The target was an archaeal DUF3194 domain-containing protein.

Target sequence: MNEIEVEQEVIDFIKKHKRDYRVSTTCYGPVILPVDVKPPKDTDLRIKIGDNTLFVSIVQARYITKVTKSMLCGVDEVARKKCSIL

Starting binder sequence: HLSPKELIKINQKKIQILLDEFAKKVKSLTPDEKDEYVEKILLHMSKIYNLAKSDKEEMKKFEKHLKEVKKEVKKILAQ

Predicted starting complex, target first:
Amino acid sequence: MNEIEVEQEVIDFIKKHKRDYRVSTTCYGPVILPVDVKPPKDTDLRIKIGDNTLFVSIVQARYITKVTKSMLCGVDEVARKKCSIL
Amino acid sequence: HLSPKELIKINQKKIQILLDEFAKKVKSLTPDEKDEYVEKILLHMSKIYNLAKSDKEEMKKFEKHLKEVKKEVKKILAQ
Repeated sequence: MNEIEVEQEVIDFIKKHKRDYRVSTTCYGPVILPVDVKPPKDTDLRIKIGDNTLFVSIVQARYITKVTKSMLCGVDEVARKKCSIL
Repeated sequence: HLSPKELIKINQKKIQILLDEFAKKVKSLTPDEKDEYVEKILLHMSKIYNLAKSDKEEMKKFEKHLKEVKKEVKKILAQ
């Protein structure tokens, strides 16, 4: 039962930037990061978006039903400690 | 019908169980298995955050606990 919806704003973001992204876990909740920052794992759920893939951590896939724009902390915010993992 | 404070305590306990298991097993874990332990710990932290975020005093406790968990994870990974 891995029916994860992707909000249109997230779809548009990925198509605009033409990169692969990953939904990762932080102590403040899920966050979307470029795969350059958080590489995908073999266990990740894969969602095709245009020519790109949105990966979802298997840990997160158990708990979320929708990938939302709130998970777009922005690439620049990865450098900020609030959105990064330990 | 557990209260927010009770749910925070439950997630704190789950984090401690995960930290204890992680410390015990870390030398035998693959990098992906280490990442999974860390990710599960962070998930339970995020559940506490969601319960605490609208209460100023609970947020102070959360930030202190987060510092402690970060220290413990670093110590475990340094083994």

Binding was never measured, and every structure and outcome described here is a computed prediction.

The first mutant carried S46→R in the binder's second helix, and predicted affinity decreased sharply. S46 had rested against C27 and Y28 in a target loop, but with arginine there the binder could not be placed on the target with confidence. A long, charged side chain probably had too little room so close to the loop. The starting design remained the current lead.

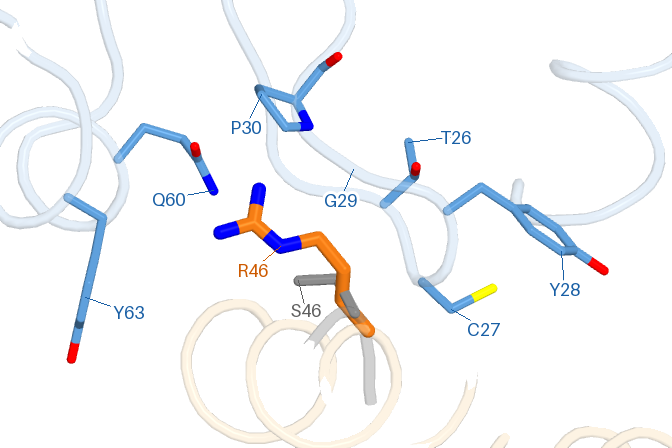
Binder edit S46→R, with the old side chain in gray, the new one in orange and target residues, including C27, Y28 and G29, in blue. Only one of the repeated predictions is pictured each time, with dashes for its possible hydrogen bonds; the text follows the consensus of the predictions, so the two can differ.

L42→F, one turn earlier on that helix, left predicted affinity about the same. The leucine had touched target T25, T26, C27 and I85, whereas the phenylalanine lay against C27 and L86. Binder K70 gained a hydrogen bond to the backbone of target K82, and binder M45 lost contact with target C27. One set of contacts seemed to have been traded for another of similar worth, and the edit was not kept.

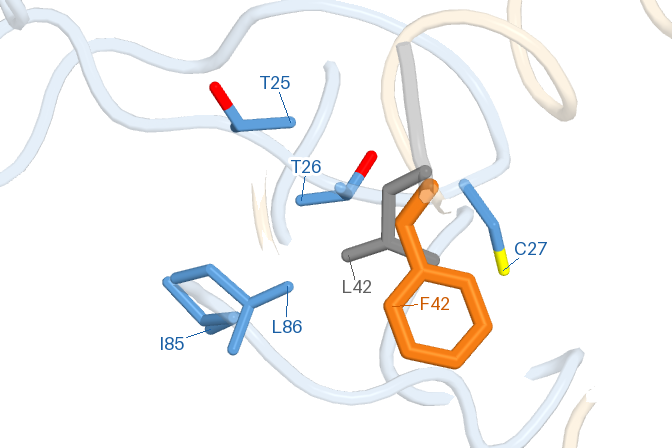
Binder edit L42→F beside target T25, T26, C27, I85 and L86.

With E39→L, the mutant came out far behind in the prediction. Binder E39, also on the second helix, had made hydrogen bonds to target T25 and S57 while lying against T25 and V59. The leucine mutant had no reliable bound arrangement. Leucine offers nonpolar surface but cannot accept hydrogen bonds from threonine or serine hydroxyls, which may explain the loss. E39 stayed.

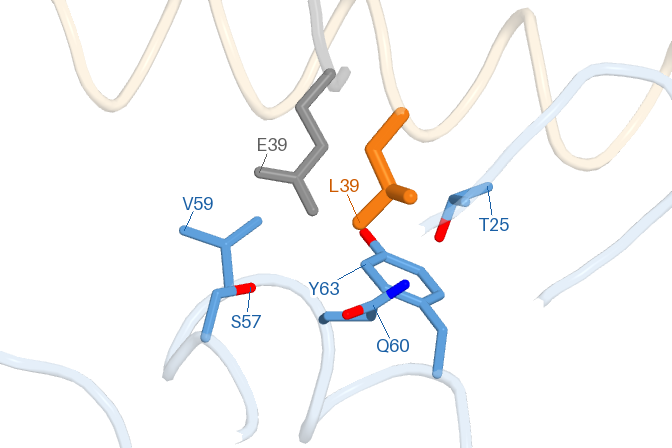
Binder edit E39→L with target T25, S57 and V59.

S46→H decreased predicted affinity relative to the starting design. Where serine had touched target C27 and Y28, histidine touched Y28 and G29, and its backbone formed a hydrogen bond with the backbone of C27. Binder E63 also gained a hydrogen bond to target Y28. However, binder L42 lost target I85 and binder L43 lost target V59, suggesting that the ring was accommodated at the expense of nonpolar packing along the helix. The edit was dropped.

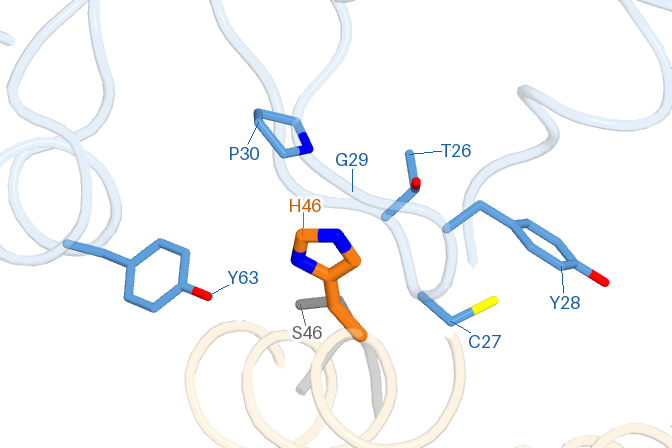
Binder edit S46→H next to target C27, Y28, G29 and P30.

The K40→E mutant came out ahead in the prediction. On the binder's second helix, K40 had touched target V59 while holding its positive charge near target R62. Glutamate turned that pairing into a salt bridge, and it also lay against target Y63 and formed a hydrogen bond with it. Nearby, binder D32 gained a salt bridge with target K41, and binder E36 reached target V59. Replacing repulsion with attraction was the likely cause of the gain, and this mutant became the current lead.

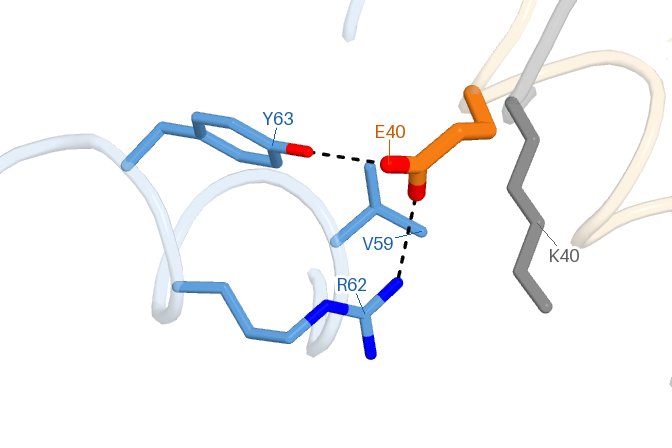
Binder edit K40→E with target V59, R62 and Y63.

F62→Y, on the binder's third helix, came out level with the current lead in the prediction. The phenylalanine had leaned on target Y28, and the tyrosine made a hydrogen bond to the backbone of target C27. A hydroxyl must give up some contact with water to form such a bond, so the net benefit may have been negligible. F62 was retained.

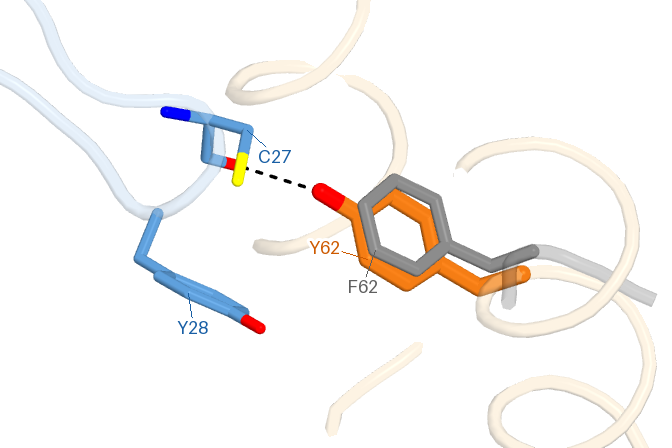
Binder edit F62→Y near target C27 and Y28.

L42→F was made again, now alongside E40, and predicted affinity increased. In this background the leucine had touched target C27 and L86, and the phenylalanine touched only L86. Binder E39 gained contact with target L86, binder E40 with target V59, and binder H44 formed a hydrogen bond to target Y63. The salt bridge from binder D32 to target K41 disappeared, as did the contact of binder M45 with target C27.

The larger ring may have settled the helix in a way that suited E40, although the contacts did not clearly explain why the same edit had been neutral before. The current lead now carried E40 and F42.

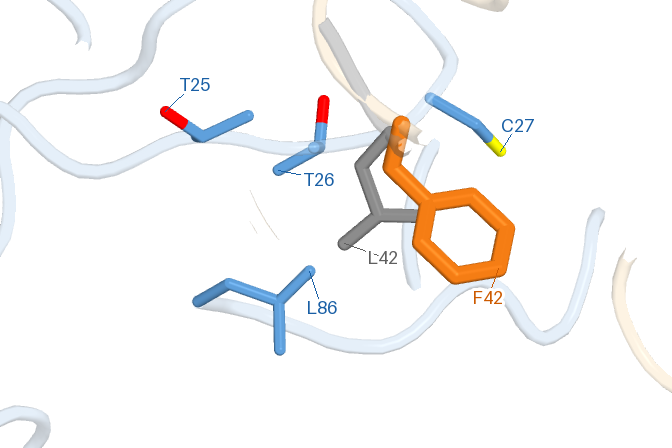
Binder edit L42→F with target T25, T26, C27 and L86.

Predicted affinity decreased steeply with S46→L. The serine had still been sitting against target C27 and Y28, and the prediction found no dependable placement for the leucine mutant. Since leucine is uncharged, this result pointed to bulk as the difficulty it shared with arginine and histidine. Histidine's flat ring had perhaps been the easiest of the three to fit. The current lead was unchanged.

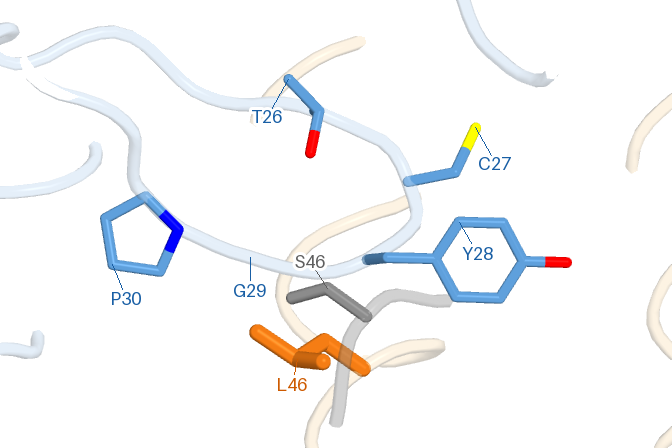
Binder edit S46→L beside target T26, C27, Y28, G29 and P30.

S46→G put the mutant ahead of the current lead in the prediction. The serine's contacts with target C27 and Y28 gave way to a hydrogen bond between the backbones of binder G46 and target C27. Binder F42 gained contact with C27 too, while binder K70 lost a hydrogen bond to the backbone of target K82.

Glycine usually costs a helix some stability, but here the absence of a side chain probably let the target loop come close. Histidine had made the same kind of backbone bond and fallen behind, so the advantage seemed to lie in making it without crowding. G46 joined E40 and F42 in the current lead.

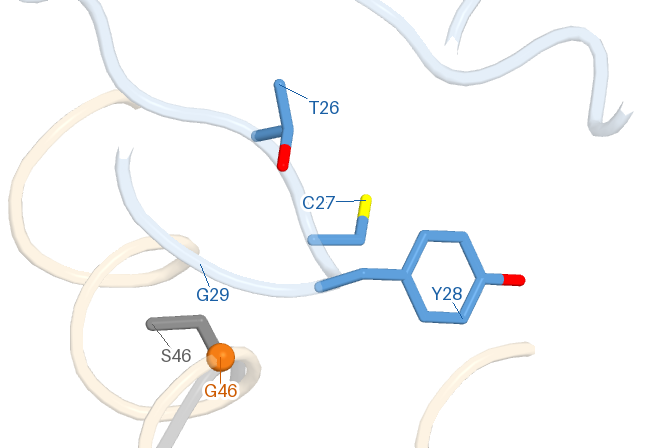
Binder edit S46→G with target T26, C27, Y28 and G29.

The next mutant, F42→E, came out far behind in the prediction. The phenylalanine had covered target C27 and L86, whereas glutamate touched C27 and I85 and made a hydrogen bond to the I85 backbone. Binder E39 gained a salt bridge with target K41 but lost target L86, and binder M45 regained target C27. Binder E40 lost target V59, and binder H44 lost its hydrogen bond to target Y63. The new polar bonds apparently could not repay the cost of putting a carboxylate among nonpolar side chains, and F42 stayed.

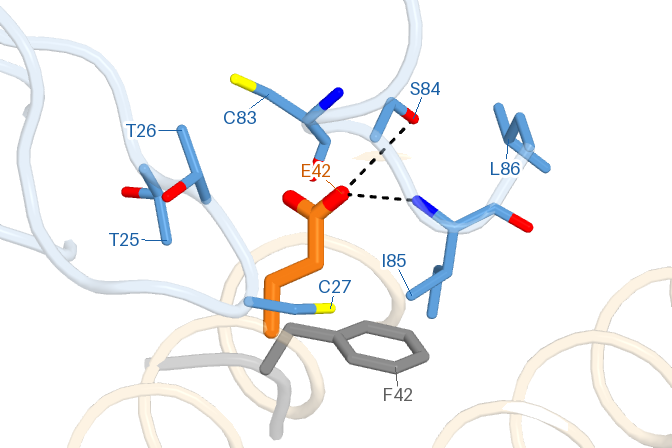
Binder edit F42→E among target C27, S84, I85 and L86.

E39→Y produced a large decrease in predicted affinity. In the current lead, the glutamate had hydrogen bonds to target T25 and S57 and was in contact with T25, V59 and L86. With tyrosine, the position of the binder became uncertain. Tyrosine can form hydrogen bonds, but a hydroxyl on a bulky, rigid ring probably could not reproduce the carboxylate's geometry. Taken with the leucine result, this suggested a site selective for both shape and polarity, and the edit was discarded.

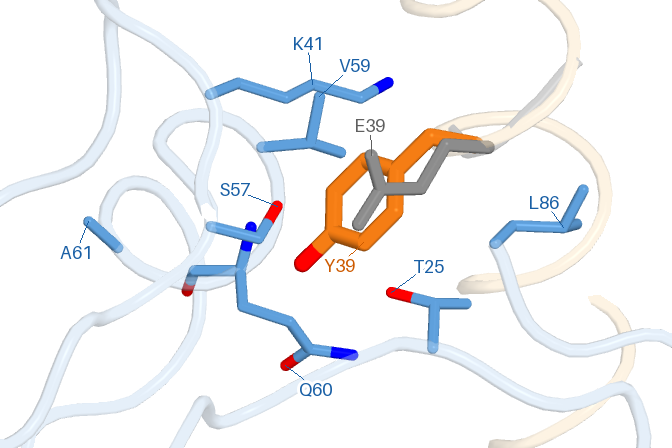
Binder edit E39→Y, with the mutant laid onto the earlier design's pose, near target T25, S57, V59 and L86.

With F42→R, predicted affinity decreased. In place of the ring's contacts with target C27 and L86, arginine ran along target T25, T26 and C27 and made a hydrogen bond to the T25 backbone. Binder L43 exchanged target V59 for T25, binder M45 gained target C27, and binder E39 lost target L86. Arginine's hydrocarbon stem may have made it less costly than glutamate, but neither charged residue matched phenylalanine, which remained in the current lead.

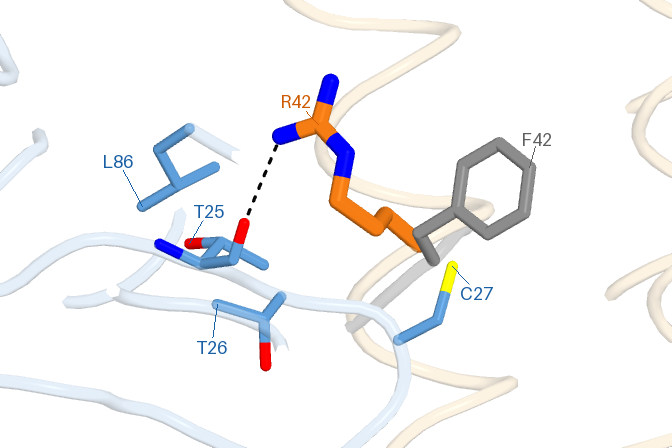
Binder edit F42→R beside target T25, T26, C27 and L86.

Y49→F, farther along the binder's second helix, made no appreciable difference to predicted affinity. Both rings rested against target Y28, and no other contacts changed. The tyrosine hydroxyl therefore appeared dispensable, with the ring supplying the contact. The current lead kept Y49.

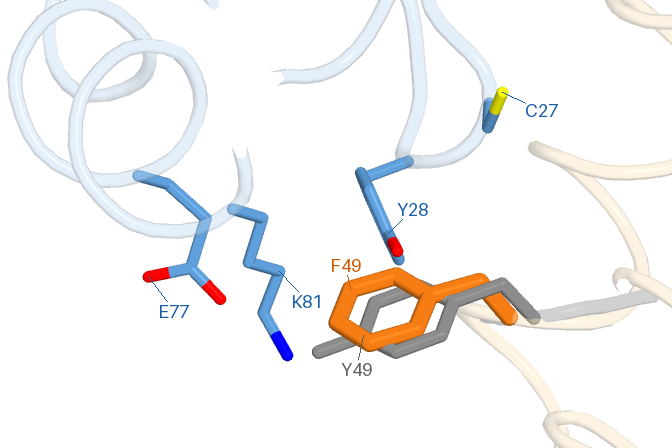
Binder edit Y49→F with target C27, Y28, E77 and K81.

The L43→M mutant roughly tied with the current lead in the prediction. From the middle of the second helix, leucine had fitted against V59, Q60 and Y63 in a helical stretch of the target. Methionine kept V59 and Y63. Binder E39 gained a salt bridge with target K41, and binder H44 lost its hydrogen bond to target Y63. A flexible nonpolar side chain of similar size seemed an adequate substitute, but it was not carried forward.

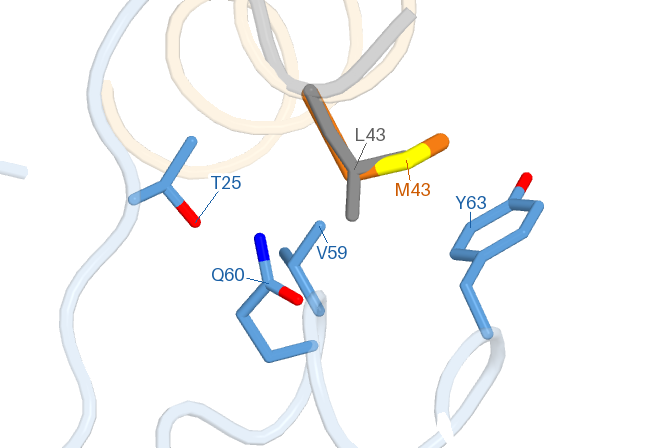
Binder edit L43→M with target V59, Q60 and Y63.

E40→K restored the starting residue at that position, and the mutant came out behind in the prediction. Lysine kept the contact with target V59 but gave up the salt bridge to target R62, along with the hydrogen bond and packing at target Y63. Its positive charge again sat near R62, and binder E36 lost target V59. New bonds from binder E39 to target K41 and from binder K70 to the target K82 backbone did not make up the difference. The reversal supported charge pairing as the reason for the earlier gain, and E40 was kept.

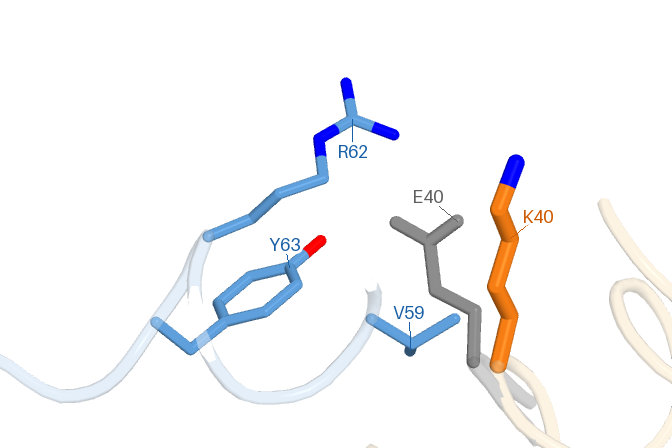
Binder edit E40→K near target V59, R62 and Y63.

After L43→E, predicted affinity decreased greatly. The leucine had been nestled against target V59, Q60 and Y63, and the glutamate mutant gave no trustworthy model of the complex. Since methionine had been tolerated, the likely problem was burying a charge against a largely nonpolar patch. L43 stayed in place.

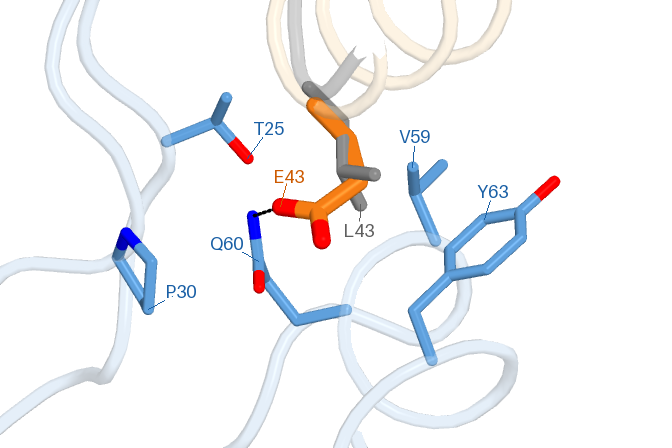
Binder edit L43→E among target T25, P30, V59, Q60 and Y63.

E63→D, on the binder's third helix, left predicted affinity essentially unchanged. The glutamate had only grazed target Y28, and the shorter aspartate had no consistent contact with the target. This position at the rim seemed to contribute little in either form, and the edit was not adopted.

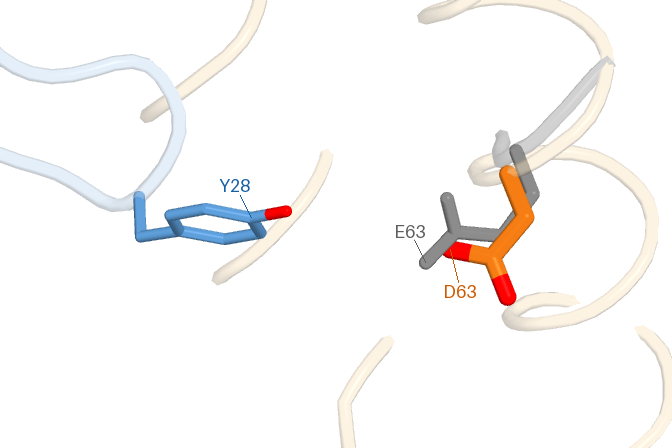
Binder edit E63→D with target Y28.

The best design overall carried K40→E, L42→F and S46→G, and it came out far ahead of the starting design in the prediction, with a confidently modelled interface.

Final binder sequence: HLSPKELIKINQKKIQILLDEFAKKVKSLTPDEKDEYVEEIFLHMGKIYNLAKSDKEEMKKFEKHLKEVKKEVKKILAQ

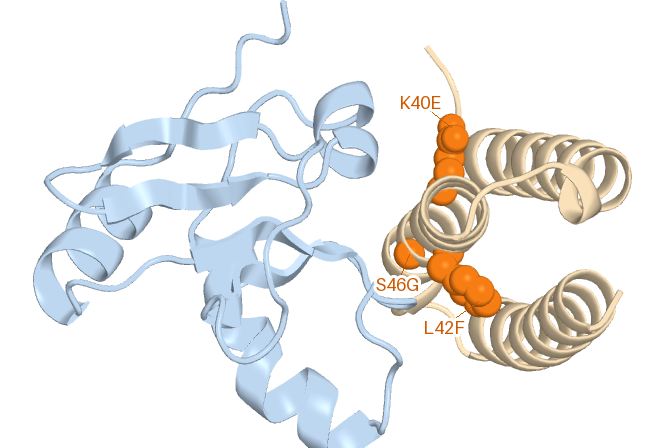
The whole final complex, with the target in pale blue, the binder in pale orange and the side chains that differ from the start as orange spheres.

Against this target, the predictions favored an interface carried by the binder's second helix, chiefly positions 39, 40, 42, 43 and 46. They favored glutamate at 39, for hydrogen bonds to target T25 and S57, and glutamate at 40, to pair with target R62 and Y63. Nonpolar side chains did best at 42 and 43: phenylalanine at 42 against target C27 and L86, which beat leucine only once binder E40 was present, and leucine or methionine at 43 against target V59 and Y63. At 46 they favored glycine, whose backbone met that of target C27.

Around target Y28 the predictions were more permissive, accepting phenylalanine or tyrosine at binder positions 49 and 62 and either acidic residue at 63. The binder residues they disfavored were bulky side chains at 46, charged ones at 42, glutamate at 43, leucine or tyrosine at 39, and lysine at 40 facing target R62.